Researcher: An arginine on one of the target's helices faces acidic side chains on our 89-residue minibinder. The target is a pyridoxamine 5'-phosphate oxidase family protein from Bacillota.

Target sequence: MSVLKEAEAYIAETKRVILATVTPEGGPALRTLGGFASDGLTVYLSTSKISGKVEQLEHNPQATLLFQHEGQELPRFRNVTLTGTVSKVCSKCGAEYEKAVALLSAKSPRFKERAEKGELEGNVILKLEPRKVKLLDLSKGLTGEEVVLRPAETFK

Starting binder: MVRELLRQVLLDNGYENSKVGQDLIQEAVDYVDSKGPNSDEAKLDALEDFFYIEAKRIENSGSDDDKKKRKIIRILMDEVEDVIDMFFP

Co-folded model of the target and the binder:
Amino acid sequence: MSVLKEAEAYIAETKRVILATVTPEGGPALRTLGGFASDGLTVYLSTSKISGKVEQLEHNPQATLLFQHEGQELPRFRNVTLTGTVSKVCSKCGAEYEKAVALLSAKSPRFKERAEKGELEGNVILKLEPRKVKLLDLSKGLTGEEVVLRPAETFK
Amino acid sequence: MVRELLRQVLLDNGYENSKVGQDLIQEAVDYVDSKGPNSDEAKLDALEDFFYIEAKRIENSGSDDDKKKRKIIRILMDEVEDVIDMFFP
């Protein structure tokens, strides 16, 4: 199985992700998110429009997601890191927004209930498109494997 | 639970002595209590609602207090969502 396919499978089985963002002052900020769903290596996130993370991403769209399962034993420990650019999924554009809502609803009963009740006005759906994927697998080596994807032509 | 969570977030972010931050915590606690939530998830949902409502109320205010309040709300909303995502994803 390729590194990218292994990373896709690992991400799909992850319950909570750590999102790293850059503050306006240039420092790091971290938080845990459960409100995400993946389509291959593309990751959709749902969060409040008025949260600090949204302000940070509007200011600097660079981000890293760390996917790490709990309870892993040292010899077979794995995690996945995605680094790339975050953008907002346009709710008026239709198809991608509908796909993101479906993916998030399938993974999160809480999100599904809110979507069915029409209670998403205060939320934004974000999309991370990875530029770089790192798979750490200690059964294969201590430094892990890193794949640089071709850069997308996007505004930062 | 609500008051202690919010107070710790203010402390961690340097707002422990802010009157604006302290008043905001009290407003949030009062709002949550007024909704009569019967579970921890319902308390956190009400808290998220309060911060959204208050942010909308002051979004166009230019006062120094409301500018500080907006900054604090952004921090508190991040932390409330983190707790929700850890325990009620």
């Amino acid at each position: 199985m390729s590194v990218l396919k292994e990373a896709e499978a690992y991400i799909a089985e992850t319950k909570r992700v750590i999102l790293a963002t850059v503050t306006p002052e240039g420092g790091p900020a971290l938080r845990t998110l459960g409100g995400f769903a993946s389509d291959g290596l593309t990751v959709y996130l749902s969060t409040s429009k008025i949260s600090g993370k949204v302000e940070q991403l509007e200011h600097n769209p660079q981000a890293t997601l760390l996917f790490q399962h709990e309870g892993q034993e040292l010899p077979r420990f794995r995690n996945v890191t995605l680094t790339g650019t975050v953008s907002k999924v346009c709710s008026k554009c239709g198809a991608e927004y509908e796909k993101a809502v479906a993916l998030l609803s399938a993974k999160s009963p809480r999100f599904k209930e809110r979507a069915e009740k029409g209670e998403l006005e205060g939320n934004v759906i974000l999309k991370l498109e990875p530029r770089k994927v790192k798979l750490l697998d200690l059964s294969k080596g201590l430094t892990g494997e890193e794949v640089v994807l071709r850069p997308a032509e996007t505004f930062k | 639970m609500v008051r202690e969570l919010l107070r710790q977030v203010l402390l961690d972010n340097g707002y422990e002595n802010s009157k604006v931050g302290q008043d905001l915590i009290q407003e949030a606690v009062d709002y949550v209590d007024s909704k009569g939530p019967n579970s921890d998830e319902a308390k956190l949902d009400a808290l998220e609602d309060f911060f959204y409502i208050e942010a909308k109320r002051i979004e166009n205010s230019g006062s120094d207090d409301d500018k500080k309040k907006r900054k604090i709300i952004r921090i508190l909303m991040d932390e409330v969502e983190d707790v929700i995502d850890m325990f009620f994803p």

How do the two fit together?

Modeller: That arginine is the target's Arg110, paired with Asp45 and Glu48 on the binder's third helix. The binder's fourth helix runs past the target's Ile50 to Glu55 stretch and on toward its Arg31 and Arg16. All structures here are computed rather than measured, and each effect comes from comparing how predicted interfaces score. Every substitution is in the binder, and each mutant is judged against the baseline, the best design so far.

Researcher: What happens with aspartate 85 to asparagine and phenylalanine 88 to tyrosine?

Modeller: The mutant scores about level, so the baseline stays. Asn85 keeps the aspartate's hydrogen bonds to the target's Arg16 and Gly34 and also reaches target Thr32, suggesting that the charge is dispensable. Either ring at 88 only grazes target Arg110.

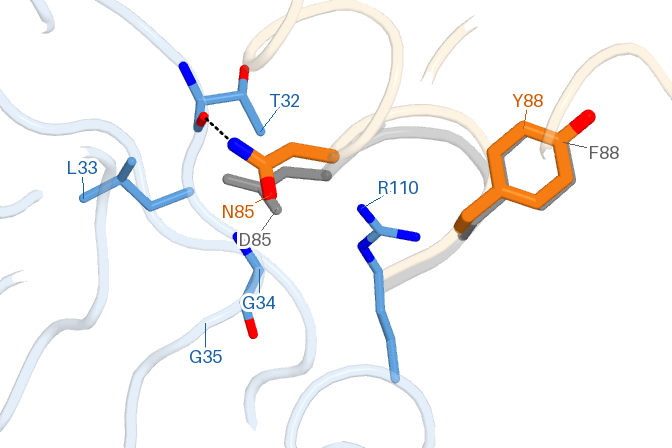
Aspartate 85 to asparagine and phenylalanine 88 to tyrosine near target Thr32, Gly34 and Arg110, with old side chains gray, new ones orange and target residues blue. The close-ups each come from a single predicted structure, whose polar contacts are dashed; the text goes by what most predictions agree on, which may be fewer bonds.

Researcher: And isoleucine 73 to leucine with arginine 74 to lysine?

Modeller: Inferior by the score. Lys74 keeps the salt bridge to target Glu55 but loses the arginine's packing there and its backbone hydrogen bond to target Gly52. The binder's Met77 and Asp78 lose packing too, so charge alone seems insufficient. Ile73 had little contact to lose.

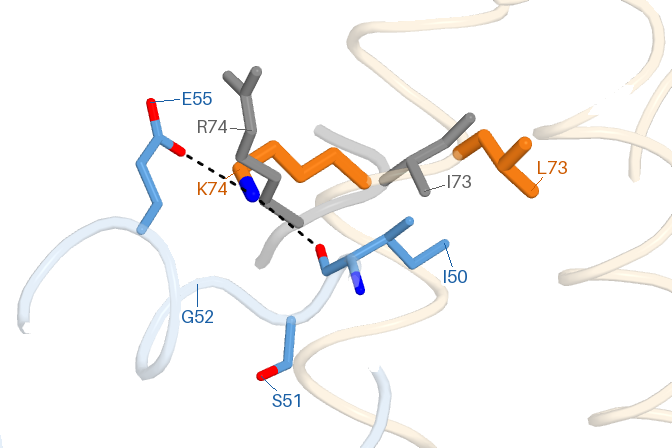
Arginine 74 to lysine and isoleucine 73 to leucine beside target Ile50, Gly52 and Glu55.

Researcher: Methionine 77 to leucine?

Modeller: The score ranks it inferior. Methionine lies across the target's Ser48, Ile50 and Ser51, while leucine misses Ser51. A longer, unbranched chain probably follows this surface better.

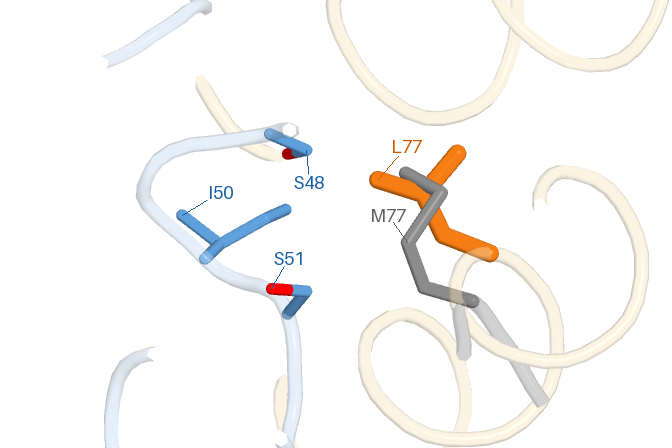
Methionine 77 to leucine with target Ser48, Ile50 and Ser51.

Researcher: What about serine 63 to threonine and methionine 86 to asparagine?

Modeller: This mutant is superior by the score and becomes the baseline. The contacts don't explain why. Loop position 63 has no stable hold on the target either way, and Asn86, like the methionine, rests on target Thr32 and bonds through its backbone to target Arg16.

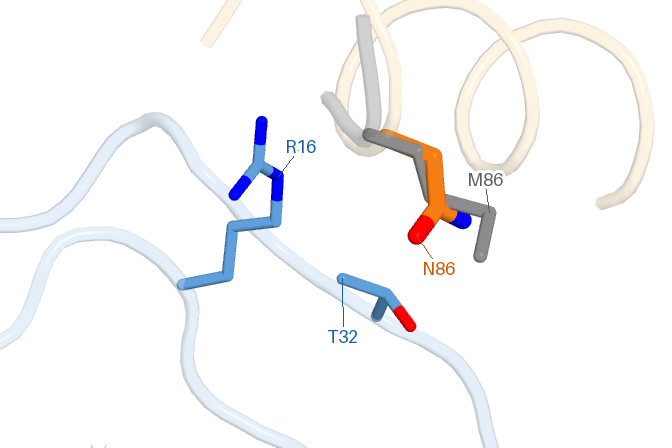
Methionine 86 to asparagine between target Arg16 and Thr32.

Researcher: Glutamate 48 to arginine, together with proline 89 to threonine?

Modeller: The pair scores as inferior. A salt bridge to target Arg110 gives way to a positive charge close to both that arginine and target Arg114, so repulsion is a likely cause. Thr89 trades the proline's packing on target Arg16 for a backbone hydrogen bond to target Ser108, with an effect that can't be separated out.

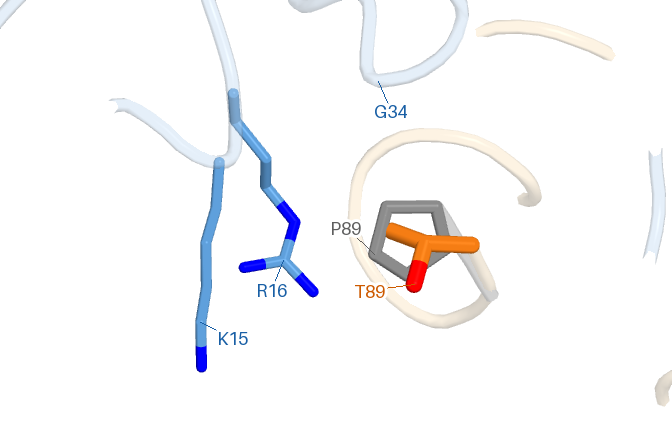
Proline 89 to threonine near target Lys15, Arg16 and Gly34.

Researcher: How about aspartate 45 to glutamate with isoleucine 73 to leucine?

Modeller: The score is essentially unchanged, and so is the baseline. Either acid at 45 pairs with target Arg110, whose flexible side chain can presumably accommodate both lengths. Leu73 merely brushes target Ile50, as isoleucine does.

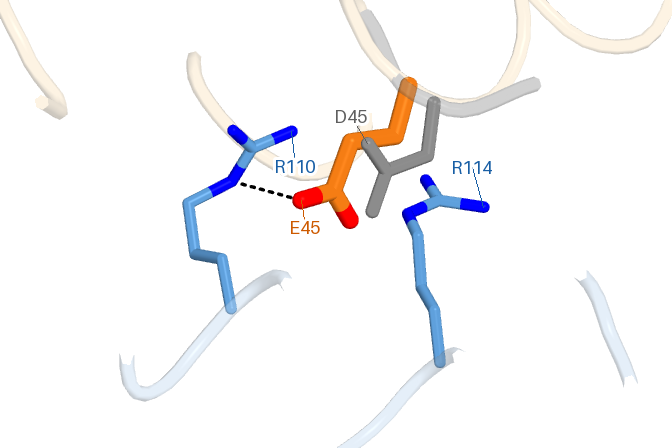
Aspartate 45 to glutamate facing target Arg110 and Arg114.

Researcher: Glutamate 81 to glutamine and aspartate 82 to tyrosine?

Modeller: Far inferior by the score. Glu81 hydrogen-bonds to the target's Thr47 and Ser48 backbone and forms a salt bridge with its Lys53. Glutamine keeps the Thr47 bond, but loses the backbone bond and offers the lysine only a neutral partner. Tyr82 gives up the aspartate's bond to the target's Thr32 backbone. Removing neighbouring acids beside a basic patch may be costly, though either substitution could dominate.

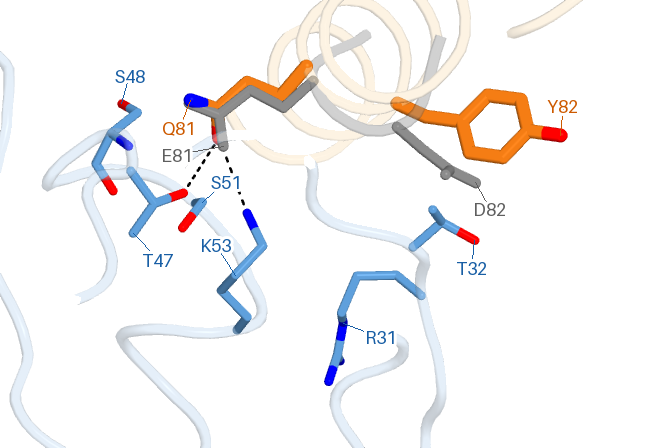
Glutamate 81 to glutamine and aspartate 82 to tyrosine among target Arg31, Thr32, Thr47, Ser48 and Lys53.

Researcher: And phenylalanine 51 to glutamate with glutamate 81 to tyrosine?

Modeller: That mutant is far inferior, and the prediction cannot place it reliably on the target. Tyrosine plausibly fits badly in the polar niche that Glu81 fills. Phe51 hardly reaches target Ile50, but a charge in its place might disturb the binder's own packing.

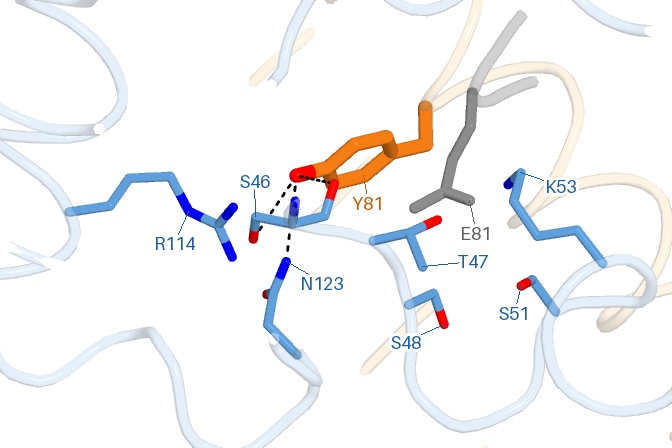
Glutamate 81 to tyrosine with target Thr47, Ser48 and Lys53.

Researcher: What of alanine 55 to glycine and isoleucine 84 to arginine?

Modeller: They score on a par with the baseline, which stands. Gly55 loses the alanine's contact with target Ile50. Arg84 still packs against target Arg110 despite their like charges, although the binder's Glu41 loses its salt bridge there. The pair is tolerated, for reasons the contacts leave unclear.

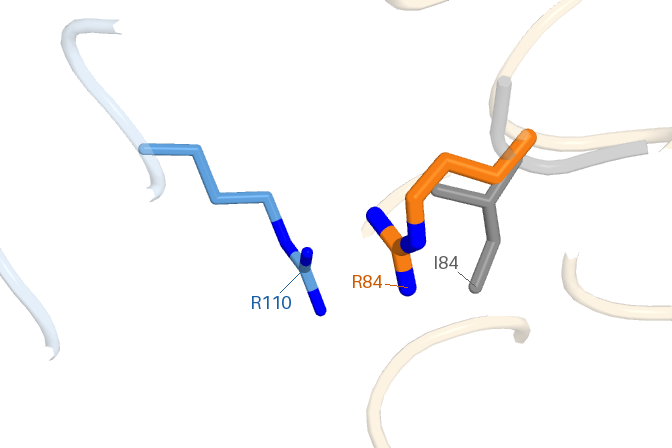
Isoleucine 84 to arginine next to target Arg110.

Researcher: Arginine 74 to alanine, on its own?

Modeller: By the score it is superior, and it is the new baseline. Ala74 gives up the arginine's packing and salt bridge but keeps the backbone bond to target Gly52. The binder's Arg70, a helical turn earlier, now takes over the salt bridge to target Glu55, packs on target Ile50 and hydrogen-bonds to its backbone. The small side chain apparently makes room for a better-placed arginine.

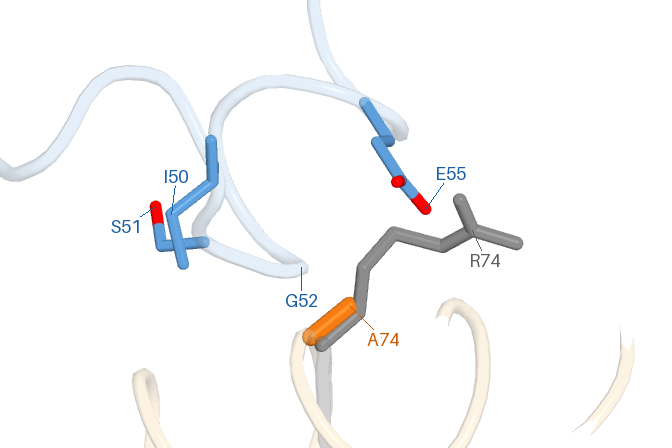
Arginine 74 to alanine beside target Ile50, Ser51, Gly52 and Glu55.

Researcher: Then isoleucine 73 to alanine with alanine 74 back to arginine?

Modeller: The result is far inferior by the score. Arg74 regains target Glu55, but the backbone bond to target Gly52 goes, and the binder's Arg70 and Tyr52 both come off target Ile50. The arginines may compete for space, and trimming Ile73 may also remove support for the helix.

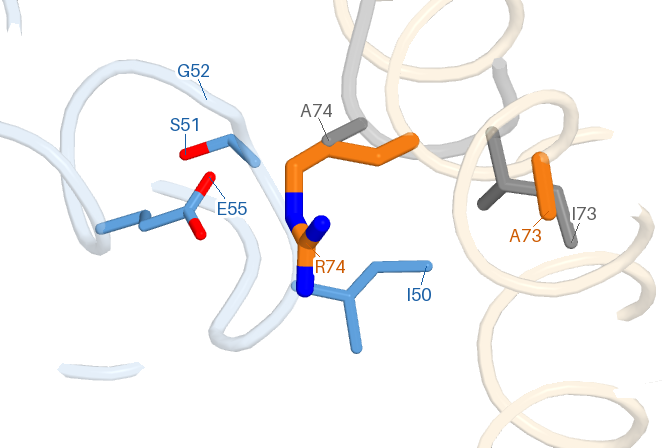
Alanine 74 to arginine and isoleucine 73 to alanine near target Ile50, Gly52 and Glu55.

Researcher: Aspartate 49 to lysine and alanine 74 to glutamate?

Modeller: This one scores as inferior. Glu74 keeps the backbone bond but puts a negative charge beside target Glu55, and the binder's Arg70 loses its hold on the target. That looks the likelier cause, since neither residue at 49 makes lasting contact.

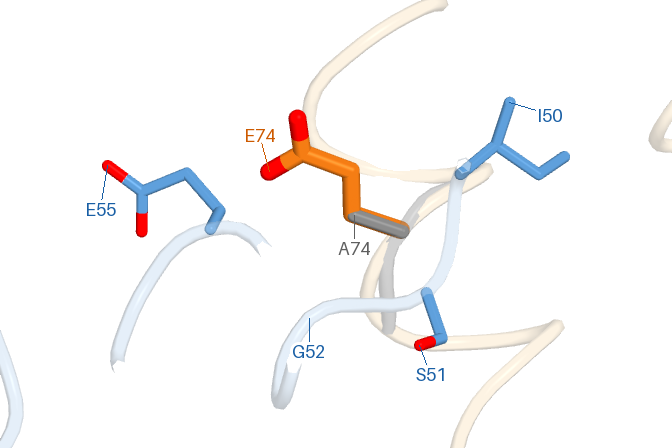
Alanine 74 to glutamate with target Ile50, Gly52 and Glu55.

Researcher: What about aspartate 82 to glutamine with proline 89 to asparagine?

Modeller: The score rates the mutant superior, so both substitutions join the baseline. Gln82 keeps the hydrogen bond to the target's Thr32 backbone, and its longer chain adds packing on that residue and target Arg31. Asn89 swaps packing on target Arg16 for a hydrogen bond to target Ser108, while the binder's Glu81 settles against target Thr47. Either amide could account for the gain.

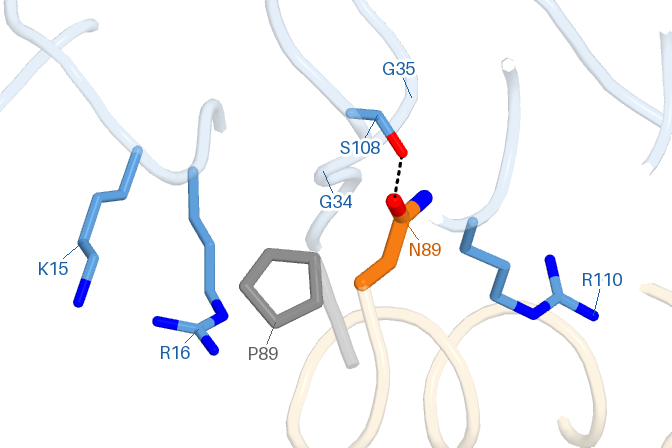
Proline 89 to asparagine near target Arg16, Ser108 and Arg110.

Researcher: Aspartate 78 to tyrosine, with glutamine 82 back to aspartate?

Modeller: It is far inferior, with no dependable docked position. Asp78 bridges the target's Arg31 and Lys53 and accepts hydrogen bonds from its Gly52 and Lys53 backbone, a job a bulky neutral ring is ill suited to. Earlier baselines dock with Asp82, so the tyrosine is the main suspect.

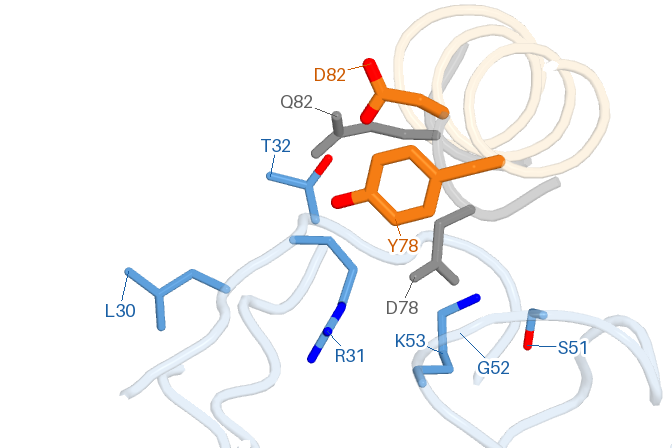
Aspartate 78 to tyrosine and glutamine 82 to aspartate among target Arg31, Thr32, Gly52 and Lys53.

Researcher: And alanine 55 to glutamate with isoleucine 73 to tyrosine?

Modeller: By the score the pair is far inferior, and the prediction finds no convincing arrangement for the complex. Ala55 rests on target Ile50 and Ile73 lies just at its edge. Larger, more polar side chains could crowd that hydrophobic residue, but the blame can't be divided.

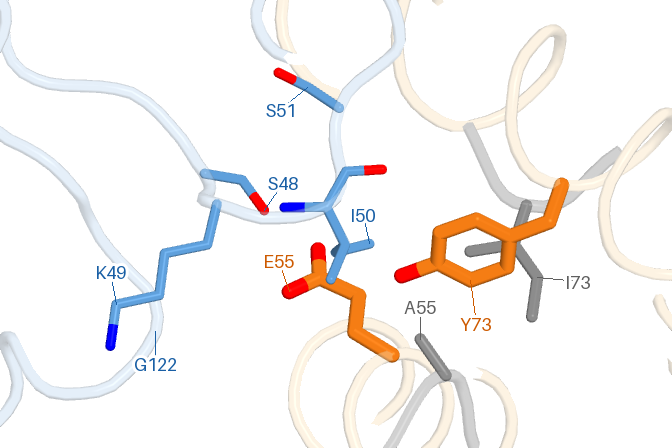
Alanine 55 to glutamate and isoleucine 73 to tyrosine, overlaid on the baseline's pose, around target Lys49, Ile50 and Ser51.

Researcher: Glutamate 48 to glutamine and alanine 74 to methionine?

Modeller: Inferior to the baseline. Gln48 cannot form the salt bridge and scarcely meets target Arg110. Met74 adds packing on the target's Ile50, Ser51 and Glu55, but the binder's Arg70 leaves Ile50 and its Asp78 loses the bridge to target Arg31. The new packing seems to displace more useful contacts.

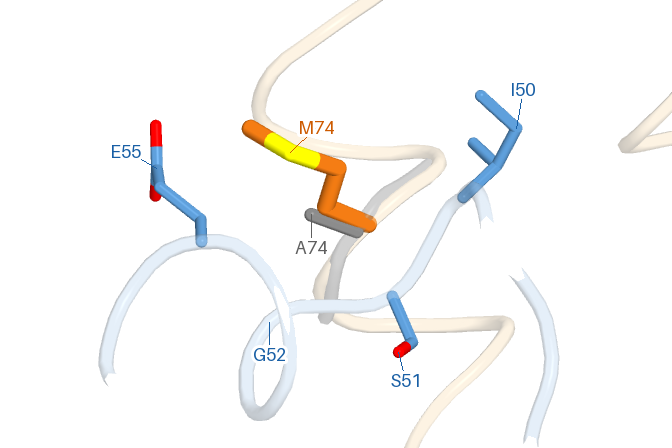
Alanine 74 to methionine against target Ile50, Ser51 and Glu55.

Researcher: What does arginine 70 to lysine do?

Modeller: It makes the design inferior by the score. Lysine keeps the charge yet holds neither target Ile50 nor target Glu55, and the binder's Asp85 and Asn86 lose their backbone bonds to target Arg16. Arginine's longer reach and broad guanidinium group probably let it engage a backbone and an acid at once.

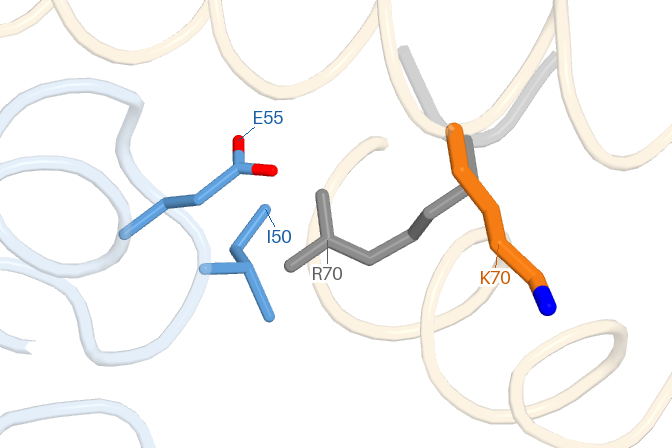
Arginine 70 to lysine with target Ile50 and Glu55.

Researcher: Glutamate 41 to glutamine and glutamate 48 to proline?

Modeller: The mutant comes out inferior. Both positions lose their salt bridges to target Arg110, and the binder's Ile84 stops packing on it. Proline may also distort the third helix, adding to the cost of the lost charges.

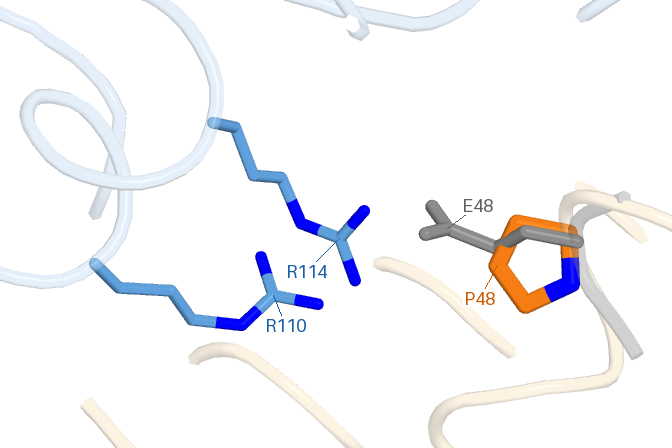
Glutamate 48 to proline opposite target Arg110 and Arg114.

Researcher: Which design is best overall?

Modeller: The one carrying serine 63 to threonine, arginine 74 to alanine, aspartate 82 to glutamine, methionine 86 to asparagine and proline 89 to asparagine. It is far superior to the start by the score, and its interface is predicted with confidence, though real binding is unknown.

Its sequence is: MVRELLRQVLLDNGYENSKVGQDLIQEAVDYVDSKGPNSDEAKLDALEDFFYIEAKRIENSGTDDDKKKRKIIAILMDEVEQVIDNFFN

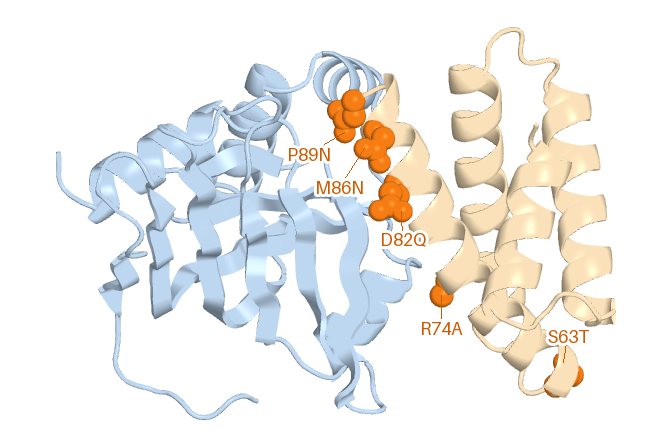
The whole final complex, with the target pale blue, the binder pale orange and side chains that differ from the start as orange spheres.

Researcher: So what does this target want from a binder?

Modeller: The predictions favor acids at binder positions 78 and 81, meeting the target's Lys53, Arg31 and nearby backbone, and at 41, 45 and 48, around its Arg110. Near target Ile50 they favor Tyr52, a flexible Met77 and an Arg70 that also reaches target Glu55, with a small Ala74 leaving it room. Amides at 82, 86 and 89 suit the polar edge formed by the target's Thr32, Arg16 and Ser108, although each comes with a second substitution. Positions 84, 85 and 88 appear more forgiving.

The predictions disfavor leucine at 77 and lysine at 70. Judging from paired substitutions, it is also best to avoid aromatic rings at 78, 81 and 82, loss of the acid at 48, long or acidic side chains at 74, and added bulk at 55 and 73.